Interviewer: What is the target, and where does the binder sit?

Designer: It is a lipid/polyisoprenoid-binding YceI-like domain-containing protein from Bacteroidota, possibly just one domain of it. A 75-residue minibinder lies across a site of strands, loops and helices, mainly through its fourth helix. All structures and outcomes here are computed, not measured.

Interviewer: The target sequence is: MNTKKWTLDPAHTNIQFKAKHLMITTVTGNFSSFSGSVETEGDDFSTGKFSFTADVSSISTGSTDRDNHLKSDDFFNVESFPHLTFVGSEIIKVDGDEFELHGEMTIRDVTKPVVLKVEIGGVAVDPWGNTKAGFSFKSKLNRKDFGLKFHVVNEAGNLLVSDEIKLEGEVQLGIAEAV

The starting binder, our first reference, is: QDSMTKEEQDKVLKELEKILNKFPDDGKPLLKIINSPEFRKILATPADELTEEQKKILEKVSDGAMILASKAEKQ

Predicted complex (target, then binder):
């Protein structure tokens, strides 16, 4: 058995979400506390089983009041649902270096199938002799599918924040030590 | 194209006032902002032409209105 385990390197990984506010401005947020791993047969990421977890309490959008509201029971409800998770197990080649990573995302108490558009950057050895792998991803989701509604029942809510949330990121993986 | 039409501006202001007027104490600071000529100019400005200060004003209004709208729904 030649299973490799890769661990997400938080220092060289960024994961962002973007939403429009008042139809004009884009608010960008990230999670500062997260982890992830991939298990592969050798260096073949097409065999990869992906796991990712973010601590929702680590959300940062550049405004303390907004971050606190997002963590409240009006939105993420971190006291009840402290984690956002993604589990991916199917990679489909689309064209050239572009792939689709199919998996399930869980936000709050809702689990939905999602597709990430992925560009795989391959495997390399850094100047320090460490094996690294990288990829970037993009996806879109509708926040209301996960119950992220801000408890507004009229057009004002839709004008204040867009339904579509863009997810984007660059991920670096390193080799985990065998136990 | 990137800026709001006058009709869109009027609709945004109307909905914001509807939310903010439900909270006379907490909504008053935001009502002063949205009734200012500066805010009207911000709504009429293309997104890529907004200054950092103008973006912060938009975010303050949007964030404050979202919080108060959530309170109104829970009442």
């Amino acid at each position: 058995m030649n299973t490799k385990k890769w661990t997400l390197d938080p220092a060289h990984t960024n994961i962002q979400f973007k939403a429009k506010h008042l139809m004009i401005t884009t608010v960008t947020g990230n999670f500062s506390s997260f982890s992830g791993s991939v298990e592969t047969e050798g260096d073949d990421f097409s065999t990869g089983k992906f796991s990712f977890t973010a601590d929702v309490s680590s959300i940062s959008t550049g405004s303390t009041d907004r971050d606190n509201h997002l963590k409240s029971d009006d939105f993420f409800n971190v006291e009840s649902f402290p984690h956002l998770t993604f589990v991916g197990s199917e990679i489909i080649k689309v064209d050239g270096d572009e792939f689709e990573l199919h998996g399930e995302m869980t936000i709050r108490d809702v689990t939905k199938p999602v597709v990430l558009k992925v560009e795989i950057g391959g495997v390399a050895v850094d100047p320090w002799g460490n094996t690294k792998a990288g990829f970037s991803f993009k996806s879109k989701l509708n926040r209301k599918d996960f119950g992220l509604k801000f408890h507004v029942v009229n057009e004002a809510g839709n004008l204040l924040v867009s339904d579509e949330i863009k997810l984007e990121g660059e991920v670096q993986l390193g080799i985990a030590e065998a136990v | 194209q990137d800026s709001m039409t006058k009709e869109e501006q009027d609709k945004v202001l109307k909905e914001l006032e509807k939310i903010l007027n439900k909270f006379p104490d907490d909504g008053k600071p935001l009502l002063k902002i949205i009734n200012s000529p500066e805010f009207r100019k911000i709504l009429a400005t293309p997104a890529d032409e907004l200054t950092e200060e103008q973006k912060k004003i938009l975010e303050k209004v949007s964030d404050g209105a979202m919080i108060l709208a959530s309170k109104a729904e829970k009442q």

What happens with the binder replacements Leu50Glu, Lys55Arg, Ser70Asn and Glu73Lys?

Designer: The variant ranks worse. In the reference, loop residue Leu50 and helix 4's Lys55 graze target Ile24 and Thr25, while Ser70 meets target Asp74 and Glu73 meets target His151 and Val152. The variant cannot be placed reliably, and no single replacement can be blamed.

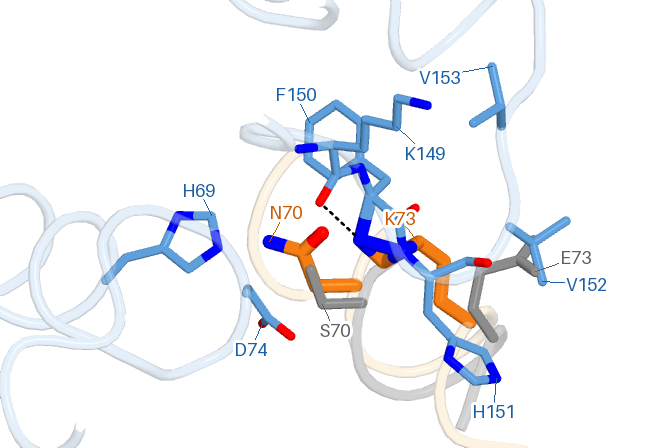
Ser70Asn and Glu73Lys near target Asp74, His151 and Val152, with old side chains gray, new ones orange and target residues blue. Only one of the repeated predictions is pictured each time, with dashes for its possible hydrogen bonds; some don't hold up in repeat predictions, and the text doesn't count them.

Interviewer: And Leu43Tyr, in helix 3?

Designer: It ranks about level, so the reference stays. Leucine only brushes target Ile24, whereas tyrosine rests against it. Binder Ile19 gains target Val153, and binder Glu73 loses target Val152. Added contact need not mean a better design.

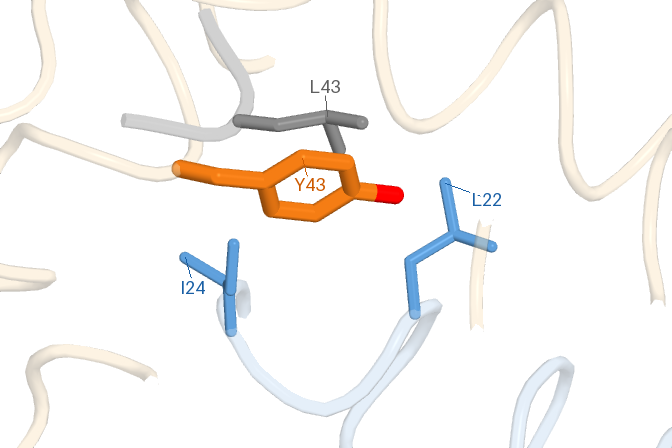
Leu43Tyr beside target Leu22 and Ile24.

Interviewer: What about Lys18His with Asp63Trp?

Designer: This is a poorer predicted binder, with no dependable pose. Lys18, in helix 1, hardly reaches target Asn154, but Asp63, in helix 4, forms a salt bridge with target Arg66. Trading that charge for a bulky ring is a plausible cause, though not isolated.

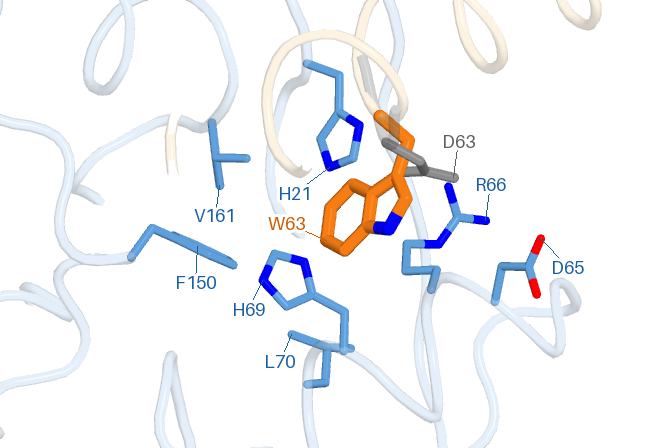
Asp63Trp near target His21, Arg66 and His69.

Interviewer: How do Ser62Ala and Glu73Ala fare?

Designer: They score far above the reference and are carried forward. Ser62 hydrogen-bonds to target His21 and the backbone of Leu160; alanine simply nestles against target His21 and Leu22. Ala73 keeps target His151 but drops Val152. Along the same helix, Met66 gains target Gly157 and Lys74 gains target His151. Perhaps burying the polar groups costs more than their contacts repay, but the credit belongs to the pair.

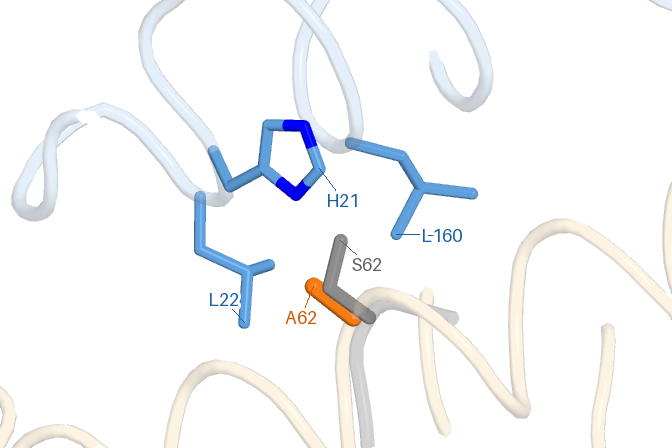
Ser62Ala among target His21, Leu22 and Leu160.

Interviewer: What of Asp2Pro, Leu58Val, Ile67Tyr and Lys74Arg?

Designer: The modelled interface improves, making this the reference. Loop position 2 has no lasting target contact either way. In helix 4, Val58 keeps target Leu22, Ile24 and Thr25, and Tyr67 keeps target His69. Arg74 retains target His151 and the salt bridge to Asp74, losing the one to Asp73. These contacts don't explain the gain.

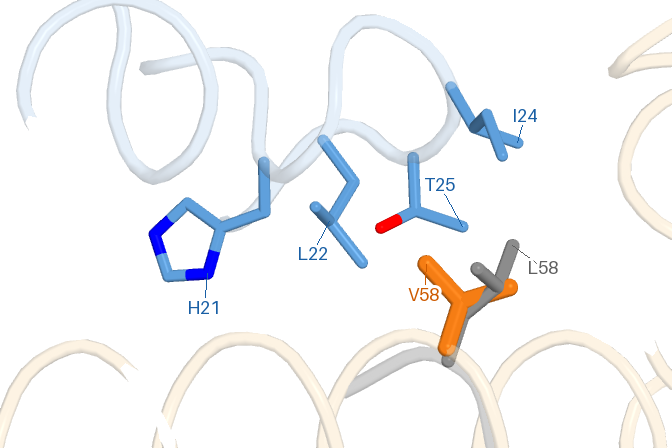
Leu58Val against target Leu22, Ile24 and Thr25.

Interviewer: And Glu8Tyr, Lys11Trp, Val58Arg and Ala73Gln?

Designer: That variant ranks far worse. In the reference, helix 1's Glu8 touches target Met23, Lys11 pairs with target Glu155, and Ala73 meets target His151. Val58 occupies a largely nonpolar patch where arginine's charge probably fits badly, but without a trustworthy pose that remains inference.

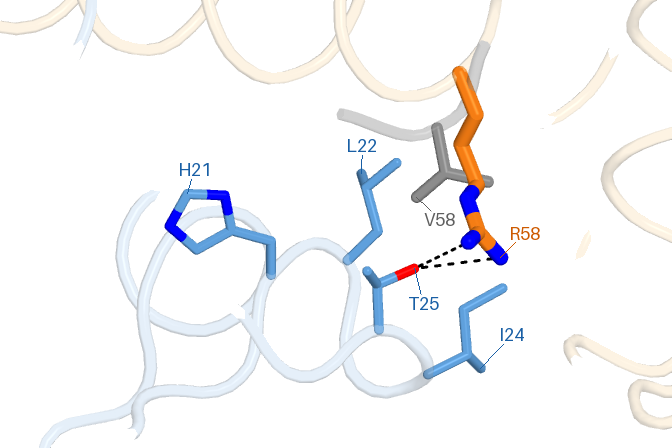
Val58Arg near target Leu22, Ile24 and Thr25.

Interviewer: What do Glu15Ile and Ala73Asn do?

Designer: They are predicted to weaken binding greatly. Ile15, in helix 1, removes a like charge near target Glu155, and Asn73 adds a hydrogen bond to target His151's backbone, both attractive on paper. However, position 15 loses target Leu159, binder Lys11 loses its salt bridge, and binder Ala65 leaves target Leu160. Those losses may outweigh the gains.

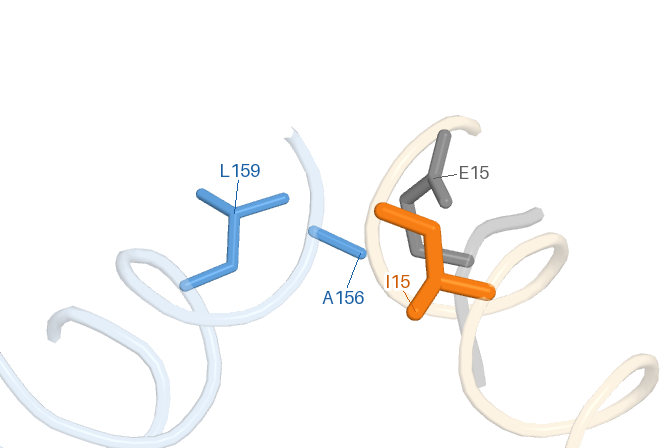
Glu15Ile beside target Ala156 and Leu159.

Interviewer: And Glu15Tyr with Tyr67Glu?

Designer: The modelled interface deteriorates sharply. Tyr15 keeps target Ala156 and trades Leu159 for Leu160, while Glu67 still meets target His69, though without an aromatic ring. Binder Lys11 and Met66 lose packing against target Glu155 and Gly157, respectively. Either replacement could be responsible.

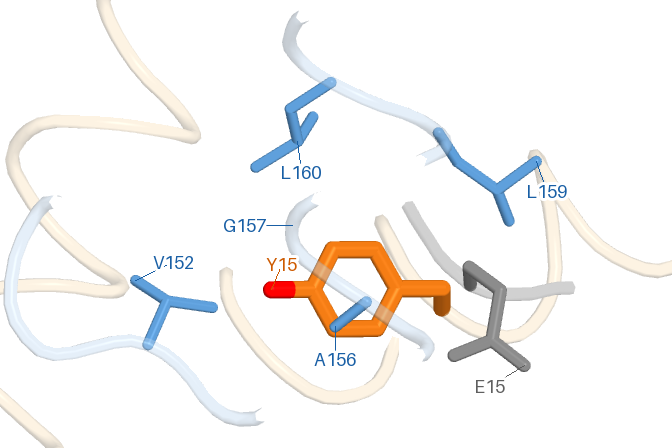
Glu15Tyr near target Ala156, Leu159 and Leu160.

Interviewer: How about Lys11Ser and Ala62Trp?

Designer: They score far below the reference, and no convincing pose emerges. Serine cannot reproduce lysine's salt bridge to target Glu155, and tryptophan probably overfills the space alanine occupies against target His21 and Leu22.

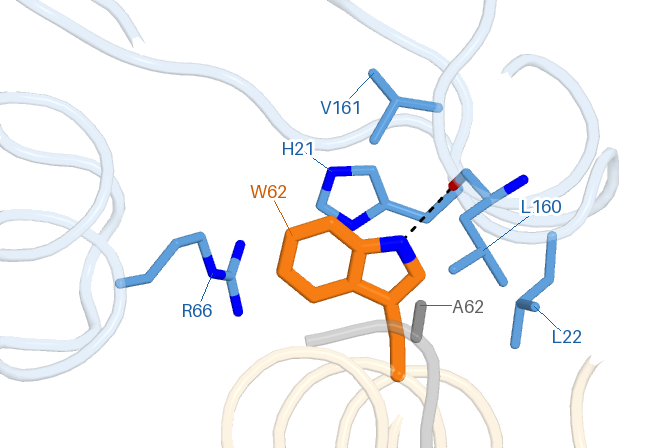
Ala62Trp among target His21, Leu22 and Leu160.

Interviewer: What happens with Ile19Arg and Ala65Glu?

Designer: The result is a much poorer predicted binder. Ile19, in helix 1, skims target Ala156 and Leu160, and Ala65, in helix 4, rests on that same leucine. The variant's placement is uncertain, but two charges would presumably suit this greasy surface poorly.

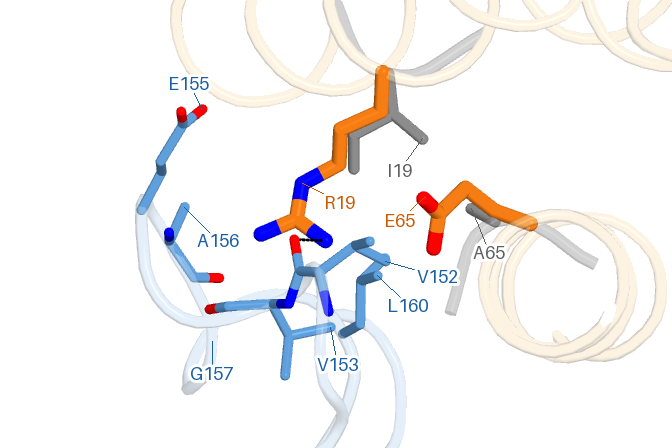
Ile19Arg and Ala65Glu near target Ala156 and Leu160.

Interviewer: And Glu15Ala alone?

Designer: It ranks worse. Alanine keeps target Ala156 but loses Leu159, and binder Lys11 loses its salt bridge to target Glu155, although binder Ile19 gains target Leu160. Glutamate is thus preferred to alanine despite the nearby like charge, perhaps because it reaches further and helps position Lys11.

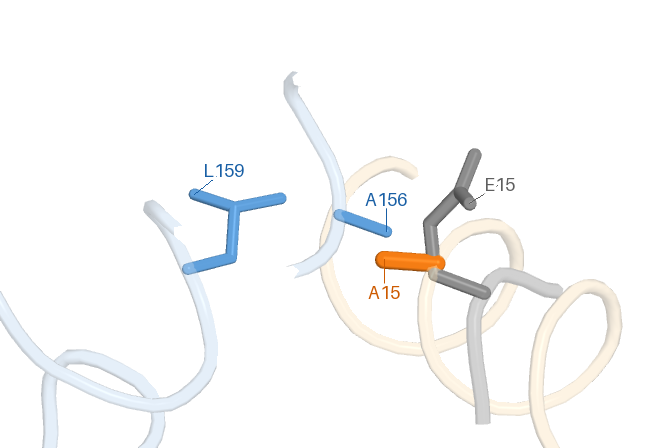
Glu15Ala beside target Ala156 and Leu159.

Interviewer: What does Glu59Asp do?

Designer: It is predicted to strengthen binding and becomes the reference. This helix 4 glutamate touches target Val27 and forms a salt bridge with Arg66. Aspartate, one carbon shorter, instead hydrogen-bonds to target His21 and Thr25, and binder Asp63 also bonds to that histidine. This compact network seems to outweigh the lost bridge and some lost packing by binder Glu8 and Lys11.

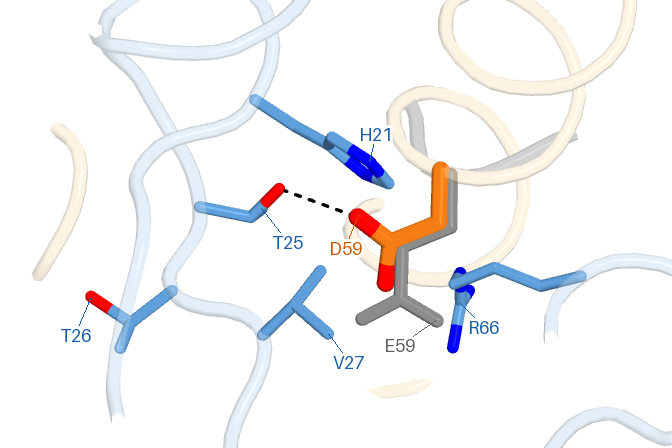
Glu59Asp among target His21, Thr25, Val27 and Arg66.

Interviewer: And Ser70Ala with Ala73Met?

Designer: The pair ranks far worse. Ala70 touches target Asp74 but lacks the hydroxyl that bonds to target Phe150's backbone. Met73 meets target His151 as alanine does, while binder Arg74 loses that contact. The missing hydrogen bond, the added bulk or both may matter.

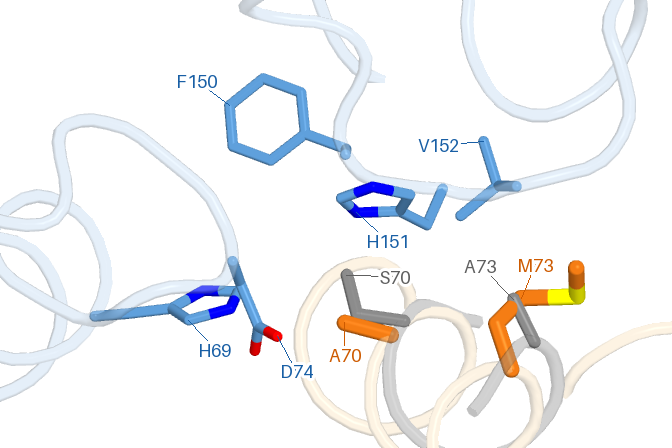
Ser70Ala and Ala73Met near target Asp74, Phe150 and His151.

Interviewer: How do Met4Tyr and Lys18Asp fare?

Designer: This variant scores above the reference and replaces it. Tyr4, in a loop, keeps methionine's contact with target Ile24 and adds a hydrogen bond to target Leu22's backbone. Binder Val58 gains target His21 and binder Met66 gains target Val152, while binder Glu15 loses target Leu159. Position 18 has no stable target contact before or after, so tyrosine is the likelier contributor, though it is not tested alone.

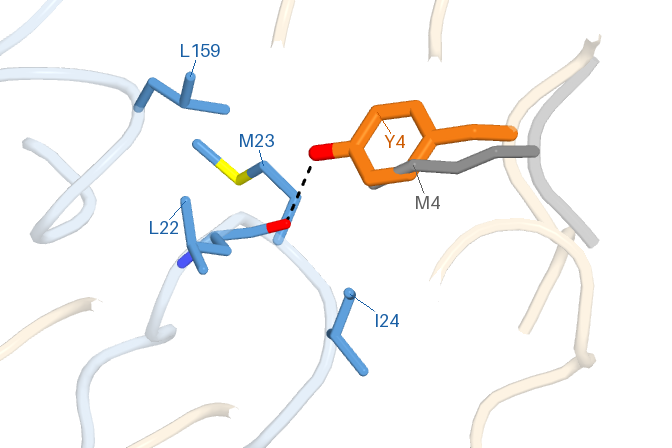
Met4Tyr beside target Leu22, Met23 and Ile24.

Interviewer: What about Glu15Pro, Phe39Leu, Ser70Met and Arg74Ala?

Designer: Predicted binding weakens greatly. Pro15 scarcely reaches target Ala156 and may distort helix 1, and helix 3's position 39 loses its faint touch on target Leu22. Met70 spreads over target His69, Asp74 and Val152 without serine's hydrogen bond, while Ala74 gives up target His151 and the salt bridge to Asp74. Binder Val61 and Ala62 also leave target Leu22, so several causes are possible.

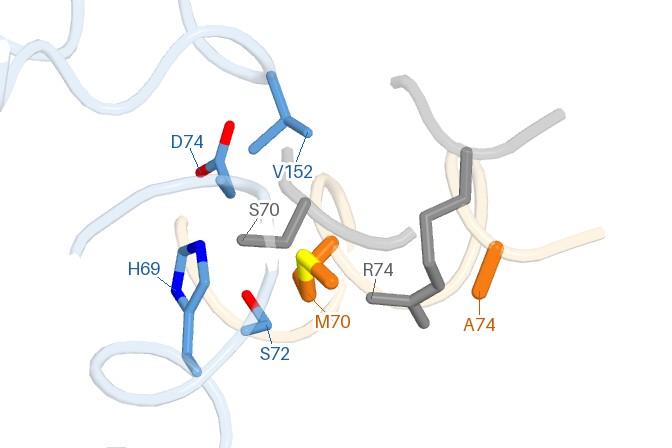
Ser70Met and Arg74Ala near target His69, Asp74 and Val152, with the old binder overlaid on the new pose.

Interviewer: Which design is best overall?

Designer: The one carrying Asp2Pro, Met4Tyr, Lys18Asp, Leu58Val, Glu59Asp, Ser62Ala, Ile67Tyr, Glu73Ala and Lys74Arg. It ranks far better than the start, with a confidently predicted interface.

Its sequence is: QPSYTKEEQDKVLKELEDILNKFPDDGKPLLKIINSPEFRKILATPADELTEEQKKIVDKVADGAMYLASKAARQ

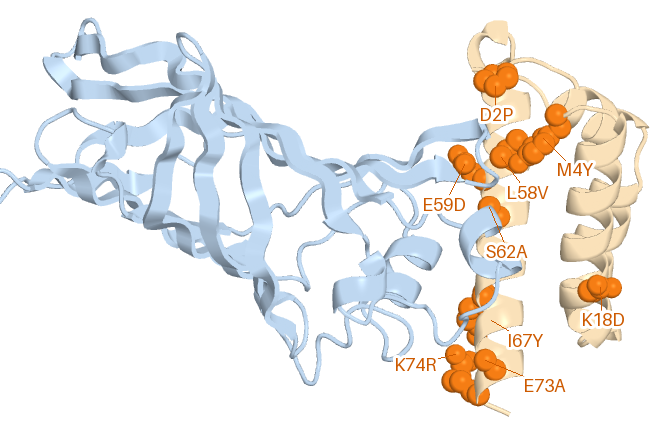
The whole final complex, with the target pale blue, the binder pale orange and side chains that differ from the start as orange spheres.

Interviewer: So what does this target want from a binder?

Designer: The predictions favor an interface carried by helix 4, with compact nonpolar residues, Val58, Ala62 and Ala65, against target Leu22, Ile24 and Leu160. Binder Met66 spans the patch around target Phe150 and Val161, Tyr67 meets target His69, and a small Ala73 sits against target His151.

They also favor well-placed polar groups: Asp59 for target His21 and Thr25, Asp63 for target Arg66, Ser70 for target Phe150's backbone, and Arg74 for target Asp74. Outside that helix, they favor the binder's Glu15 and probably Tyr4. They disfavor bulk at binder positions 62 and 73, charge at 58 and 65, and removing those polar partners, although most of these warnings rest on replacements made together.